A minibinder against the antirestriction protein ArdA

The starting design was a 93-residue helical minibinder set against ArdA from Paenibacillus flagellatus, with its first helix making most of the contacts and its second helix assisting. The structures and binding effects described here were all computed from models of the interface, and none was measured.

Target sequence: MVEIKVYISNLAKYNDGELVGDWITLPTDSEILESFIEKILGEDDEYAIHDYEAFFSIYEFDNPYKLNELLQQLKSYDSRLIQSLFYNLSSLEDVLRVLGSGEYSCYYDMESMQDVGL

Starting binder sequence: NKLIEEKKEVKEEIDKVQEVLQRAWRIYRRLMILLEKLKEKLKDDDDDDEELEEQIKQIEKMIRIVREAIQKVREILKELKKELEEVEEKINQ

Predicted starting complex, target first:
């Protein structure tokens, strides 16, 4: 199962010289993610991702709701297959597209040979 | 071909700059946490606070320096992402 962590920051508070933010593990229930971000924002309306723990890069203004949705769709797939496809494709959207099309046998065989040093 | 190699080089540079930015955000958070602890200690200490006030002043200076560095790194990253988009557009032609 693929899990990541992101640190969500209140950007208005950051710009005001305050530290307001926290870590959350994805994927999670969409209502839990929404409540988490609402708590961080309070009355403000801008957040950013200022840190992460993941096997791929996550940028400051990436959408955590979209990321959560992608990771939810990836739950049923083998984590080694996901990471092998990502190594070749560099995009979670592309990984999902290939998994849905059934063409991943080619990529899995290539990546498996690279991983084991064949 | 040369465009595919250029794309790879830009992506590698983006990854390096992203790591710098991530470290800068971590330093910023650590300094902010330290600043908060020092300010709480100042509230509890009614006696000779001159050394503590100087420590707070130095931490605040370090925070300003890190915020400026973060801004500069964010600008570099923005330019690199624009360069990547331009290379990708040329490849798709």
């Amino acid at each position: 199962m693929v899990e990541i962590k992101v640190y969500i920051s209140n950007l208005a508070k950051y710009n005001d010289g305050e530290l307001v933010g926290d870590w959350i593990t994805l994927p999670t229930d969409s209502e839990i993610l929404e409540s988490f971000i609402e708590k961080i924002l309070g009355e403000d309306d801008e957040y950013a991702i200022h840190d992460y723990e993941a096997f791929f890069s996550i940028y400051e203004f990436d959408n955590p709701y979209k990321l959560n949705e992608l990771l939810q769709q990836l739950k049923s797939y083998d984590s080694r297959l996901i990471q092998s496809l990502f190594y070749n494709l560099s995009s979670l959207e592309d990984v999902l597209r290939v998994l849905g099309s059934g063409e991943y046998s080619c990529y899995y065989d290539m990546e498996s040979m690279q991983d084991v040093g064949l | 071909n040369k465009l595919i190699e250029e794309k790879k080089e830009v992506k590698e540079e983006i990854d390096k700059v992203q790591e710098v930015l991530q470290r800068a955000w971590r330093i910023y958070r650590r300094l902010m946490i330290l600043l908060e602890k020092l300010k709480e200690k100042l509230k509890d200490d009614d006696d000779d606070d001159e050394e503590l006030e100087e420590q707070i002043k130095q931490i605040e200076k370090m925070i300003r320096i890190v915020r400026e560095a973060i801004q500069k790194v964010r600008e570099i990253l923005k330019e690199l992402k624009k360069e990547l988009e331009e290379v990708e557009e040329k490849i798709n032609q």

On the binder's first helix, I14 and Q18 lay against target Y59, while Q22, R26 and R29 gathered around target D51. Binder W25 and Y28 rested on target Y14, and M32 and I33 reached target L19. From the second helix, binder R67 met target Y14, R74 formed a salt bridge with target E60, and K81 leaned on target Y59. Every mutation below is in the binder, and each mutant was built from and compared with the working design, meaning the best one up to that point.

The first mutant was R29E. The arginine had lain against target Y7, L19 and D51, forming a salt bridge with the aspartate. Introduced into this binder, R29E was a large setback for predicted binding. The glutamate still reached Y7 and L19 but put a negative charge beside D51, so an attraction had probably become a repulsion.

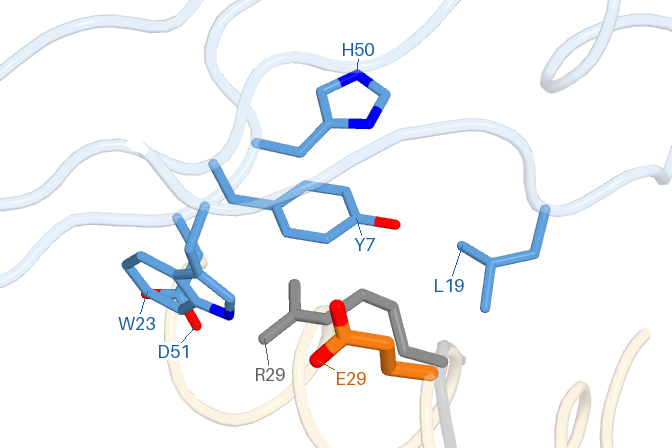
R29E, with the old side chain in gray, the new one in orange, and target Y7, L19, W23, H50 and D51 in blue. Here and below, any dashes link polar atoms that lie close in one sampled model; the text counts only contacts that most of the models share.

K11E changed a lysine that only grazed target S90. Benchmarked against the working design, this mutant ranked lower for predicted binding. The glutamate found no lasting partner. Binder Y28 gained contact with target L19, but binder Q18 lost its hydrogen bond to the backbone of target I58, and binder R29 fitted less closely against target D51. Added negative charge may be unwelcome near this acidic target, though the local contacts explain little.

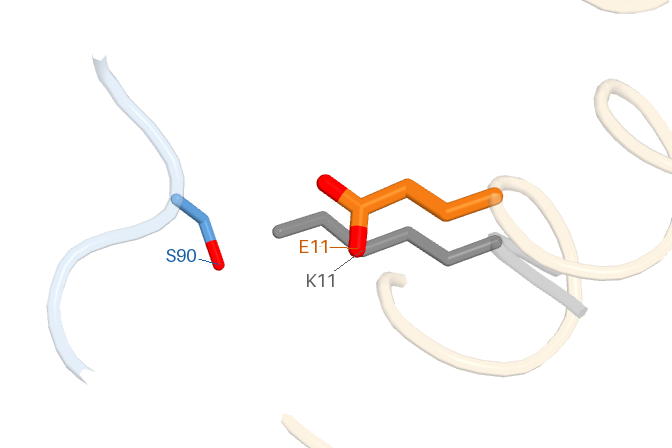
K11E beside target S90.

Q22E replaced a glutamine that touched target D51 and Y52, hydrogen-bonding to the former and to the backbone of the latter. The computed verdict was an impaired binder. The glutamate touched and hydrogen-bonded to Y52 but let go of D51. Binder R67 gained a bond to the backbone of target N15, while binder I14 and K81 slipped off target Y59. Glutamate lacks the amide hydrogens of glutamine and carries a negative charge, which likely made it a poor neighbor for D51.

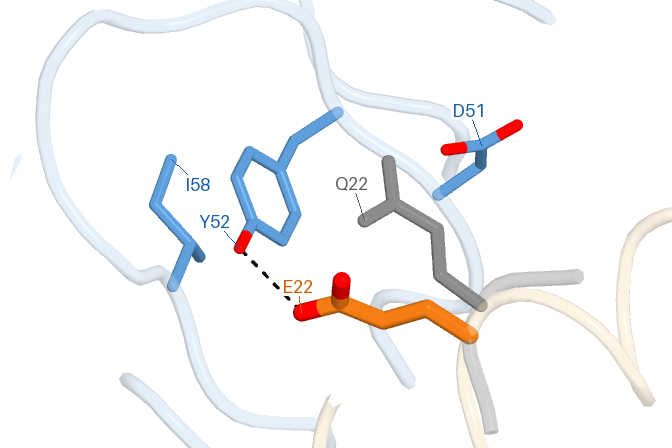
Q22E with target D51, Y52 and I58.

R26K altered an arginine that rested against target D51 in a salt bridge. The predicted effect on binding was neutral. Lysine kept both the contact and the bridge, suggesting that either positive side chain could serve here. The starting design remained the working design.

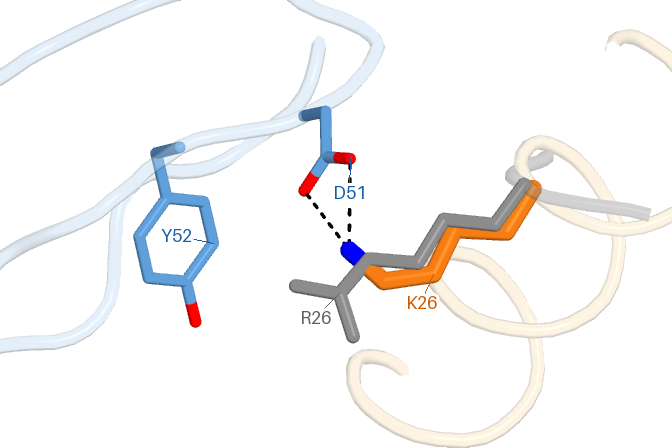
R26K with target D51 and Y52.

K81F exchanged the lysine that leaned on target Y59. In the model, this mutation was an improvement for binding, and it was carried forward. Phenylalanine met the same tyrosine, and its ring probably offered a broader, more rigid nonpolar surface than the flexible lysine had.

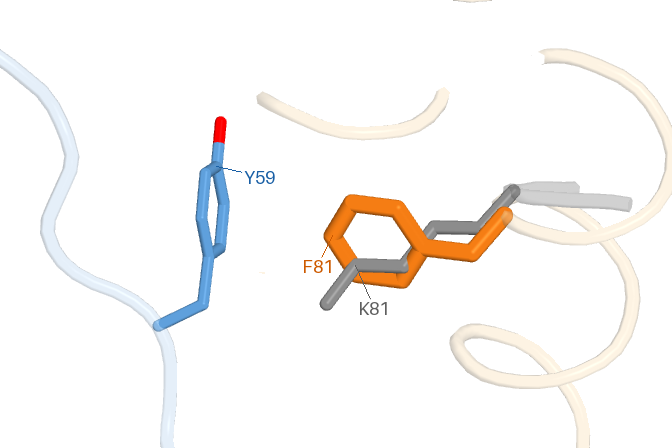
K81F next to target Y59.

The next mutant combined Q18W, R29N and R67S. Binder Q18 had touched target Y52 and Y59 and bonded to the I58 backbone, R29 had held target Y7, L19 and D51, and R67 had touched target Y14 and bonded to its backbone. Set against the working design, the mutant ranked far lower for predicted binding. It could not be placed reliably on the target, so its contacts were unknown. Losing both arginines while adding a bulky ring was a plausible cause, but no single mutation could be blamed.

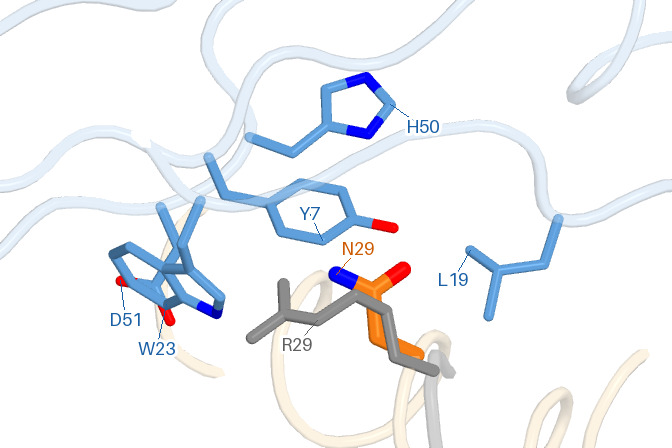
R29N with target Y7, L19, W23, H50 and D51.

R29E was then joined by M32P and R67E. Binder R29 had bridged to target D51, M32 had covered target E18 and L19, and R67 had engaged target Y14. The modelled verdict was a severely impaired binder, with no trustworthy placement on the target. R29E had already been costly alone. Proline tends to disrupt a helix and R67E added more negative charge, but their shares could not be separated.

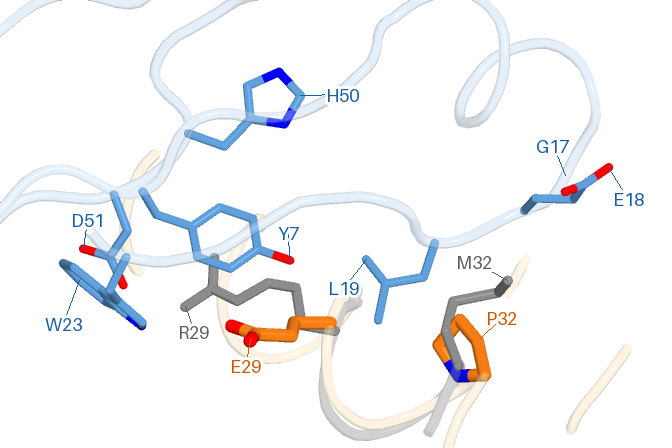
R29E and M32P, laid onto the earlier design's pose, with target Y7, G17, E18, L19 and D51.

I33L changed an isoleucine that, in the working design, only brushed target L19. Its effect on predicted binding was neutral, and it was not kept. Leucine settled more fully against L19, but trading similar hydrophobic side chains at the edge of the site apparently mattered little.

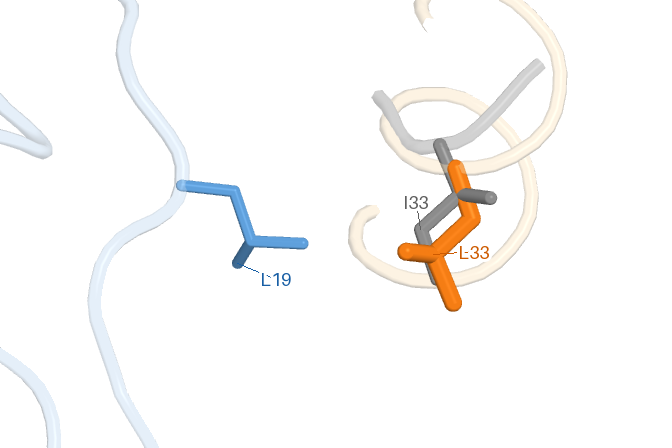
I33L beside target L19.

I70Q replaced an isoleucine in faint contact with target Y14. Placed in the working design, it was a setback for computed binding, even though the glutamine formed a hydrogen bond to Y14. A polar group must give up water to make such a bond, and that cost, along with the lost nonpolar surface, may have outweighed the gain.

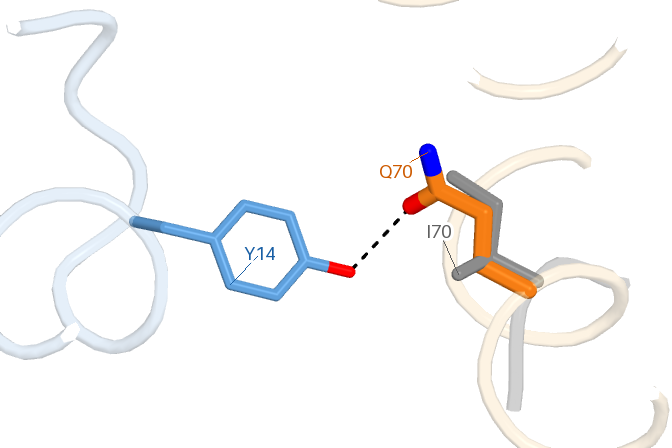
I70Q beside target Y14.

Q18N, Q22E and F81L came together. Binder Q18 had contacted target Y52, I58 and Y59, Q22 had bonded to target D51 and Y52, and F81 had rested on target Y59. Compared with the working design, this mutant ranked far lower for predicted binding. Asparagine kept I58 and Y59, glutamate again held Y52 without D51, and leucine made no consistent contact. The known cost of Q22E and the loss of the ring at position 81 probably contributed, though this mutant could not apportion the damage.

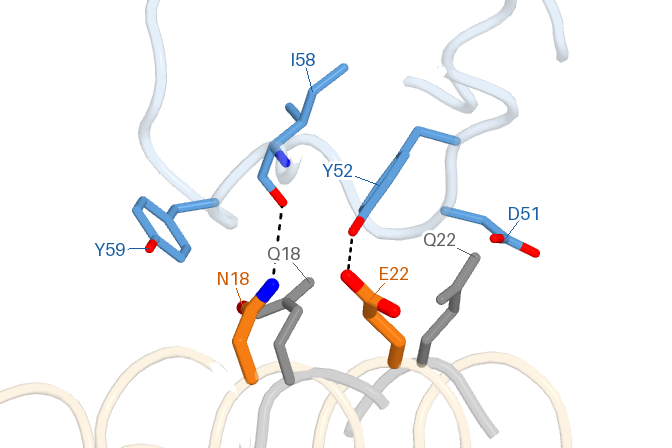
Q18N and Q22E with target D51, Y52, I58 and Y59.

Q18N was also tried alone, shortening the glutamine that touched target Y52 and Y59 and bonded to the I58 backbone. The predicted verdict was an improved binder, and Q18N joined K81F in the working design. Asparagine gave up Y52 but kept the backbone bond and the contact with Y59. A shorter, less flexible side chain may have fitted this space more easily. The result also pointed to the other two mutations as the trouble in the preceding mutant.

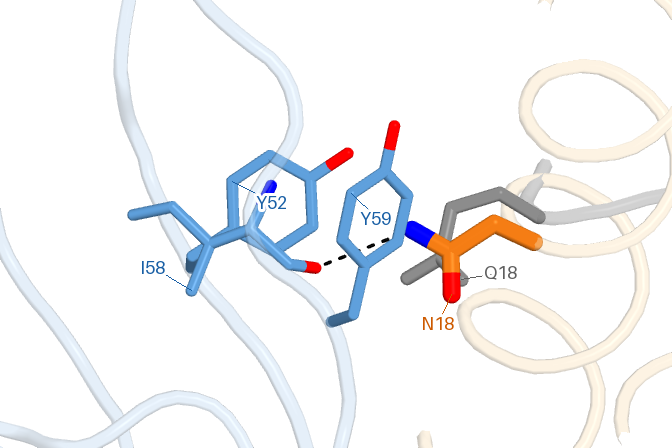
Q18N with target Y52, I58 and Y59.

Another mutant carried Q22S, R26I and Y28L. Binder Q22 had bonded to target D51 and Y52, R26 had bridged to D51, and Y28 had lain on target Y14. The computed effect on binding was strongly unfavorable. Serine only skimmed target H50 and Y52, isoleucine touched D51 without a salt bridge, and leucine stayed on Y14. Binder W25 and M32 picked up contacts, while R29 and R67 sat less snugly on D51 and Y14, respectively. Stripping polar partners from D51 was a likely cause, although no mutation was isolated.

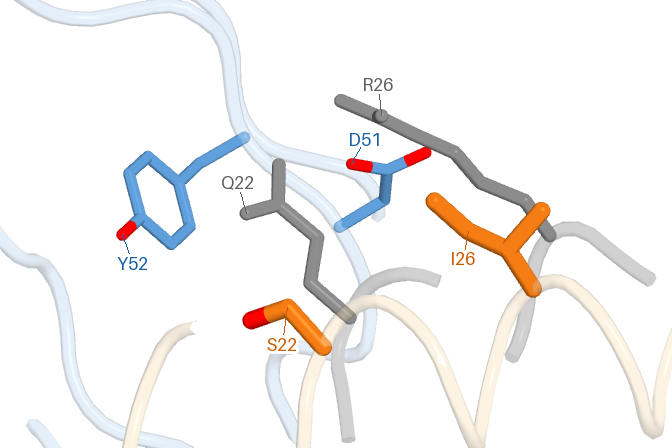
Q22S and R26I with target D51 and Y52.

E12R, W25F and R67Q formed the next set. Binder E12 had no regular partner, W25 lay against target Y14 and H50, and R67 touched Y14 and bonded to its backbone. Together they were a neutral change for predicted binding and were not adopted. The new arginine stayed out of contact, phenylalanine kept Y14 and H50 and added target E60, and glutamine preserved the interactions of R67. Binder I70 also settled against Y14. Position 67 thus seemed able to work with an uncharged hydrogen-bond donor, though offsetting effects could not be excluded.

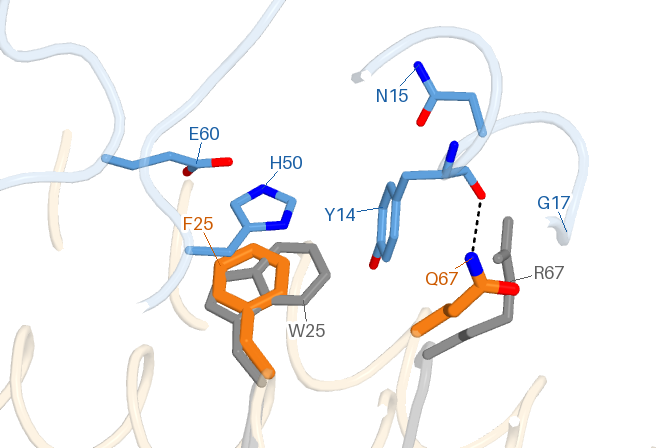
W25F and R67Q with target Y14, N15, G17, H50 and E60.

W25F appeared again with Q22M and E54R. Binder W25 had covered target Y14 and H50, Q22 had bonded to target D51 and Y52, and E54 had no stable contact. Benchmarked against the working design, the mutant ranked higher for predicted binding, and all three mutations were carried forward. Methionine lay against target H50, Y52 and Y59, phenylalanine again added target E60, and R54 stayed clear of the target. Binder R29 and R67 gained bonds to the backbones of target H50 and N15, respectively, while binder R26 loosened against D51 but kept its salt bridge. Nonpolar contact with the aromatic rings may have more than replaced the glutamine's hydrogen bonds, but the credit belonged to the set.

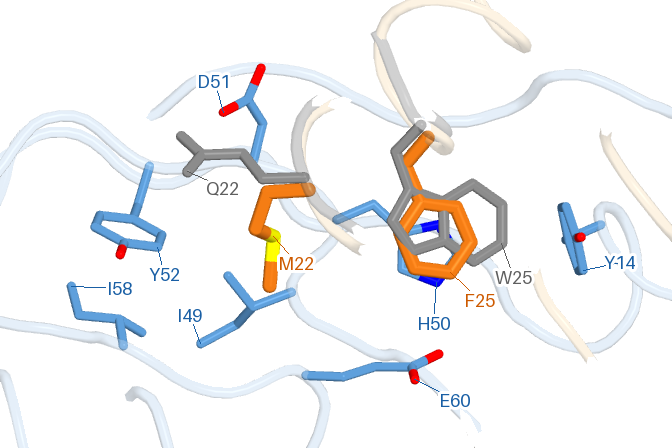
Q22M and W25F with target Y14, H50, D51, Y52 and E60.

F25K, I33K and R74P were made together. Binder F25 had touched target Y14, H50 and E60, I33 had grazed target L19, and R74 had bridged to E60. The modelled verdict was a greatly impaired binder, for which no dependable bound arrangement emerged. Removing a central ring, losing a salt bridge and putting proline in the second helix could each have contributed.

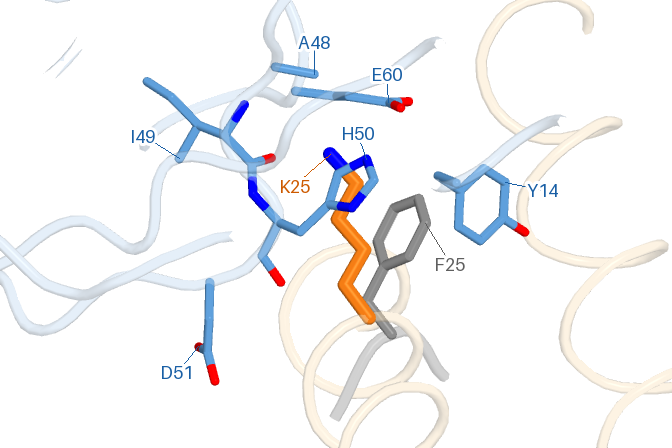
F25K, laid onto the earlier design's pose, with target Y14, H50, D51 and E60.

N18T replaced the asparagine that bonded to the backbone of target I58 and touched target Y59. The predicted effect on binding was neutral, so the asparagine stayed. Threonine kept Y59 without the backbone bond. Binder D15 and L21 gained contact with target S57 and E60, respectively, while binder M22 left Y59. The hydrogen bond therefore seemed dispensable with a compact side chain, perhaps because neighboring contacts compensated.

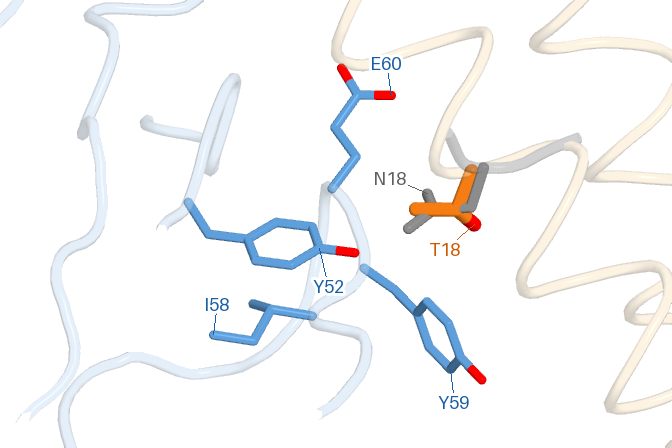
N18T with target Y52, I58, Y59 and E60.

N18F changed the same asparagine, with its hold on target I58 and Y59. Introduced into the working design, it was a large setback for predicted binding. The ring touched target I58, Y59 and E60 but made no backbone bond. Binder D15 lost its hydrogen bond to target S57, and binder M22 shifted from Y59 to E60. Since threonine had managed without the backbone bond, crowding was the likelier explanation, consistent with the poor showing of the mutant containing Q18W.

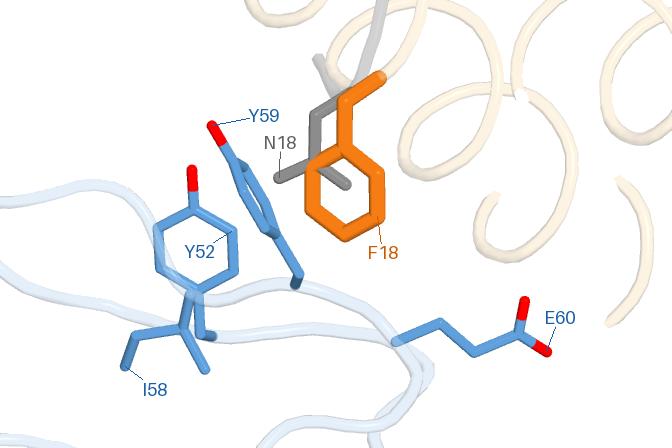
N18F with target Y52, I58, Y59 and E60.

The best design overall carried Q18N, Q22M, W25F, E54R and K81F. It ranked far above the start for predicted binding, and its interface was modelled with confidence.

Final binder sequence: NKLIEEKKEVKEEIDKVNEVLMRAFRIYRRLMILLEKLKEKLKDDDDDDEELERQIKQIEKMIRIVREAIQKVREILKELFKELEEVEEKINQ

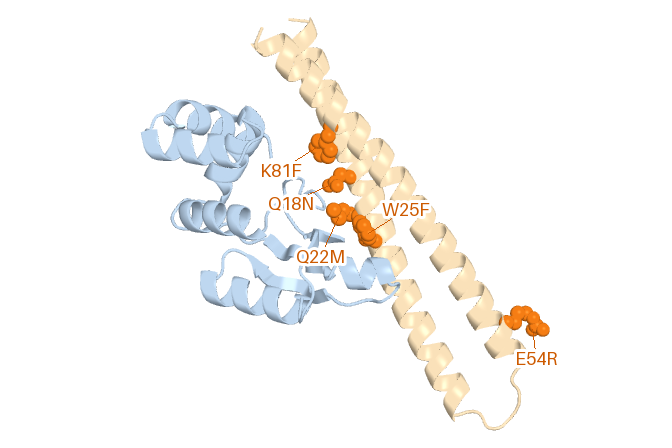
The final complex, with the target in pale blue, the binder in pale orange, and side chains that differ from the start as orange spheres.

Taken together, the predictions favored positive charge facing the target's acidic residues. Binder R29 at target D51 was the clearest case, supported by arginine or lysine at position 26, while the best design also kept R74 opposite target E60. Around the target's aromatic rings, they favored phenylalanine at binder position 81 against Y59 and, as part of a set, methionine at 22 and phenylalanine at 25 across H50, Y52, Y59 and Y14. Binder position 18 did best with a compact polar residue, either asparagine or threonine. Near target Y14, a hydrogen-bond donor at 67 and isoleucine at 70 suited the site, and near target L19 either isoleucine or leucine served at 33. The predictions disfavored glutamate at binder positions 11, 22 and 29, a bulky ring at 18, and glutamine at 70. Helical prolines also looked best avoided, though they were tested only alongside other mutations.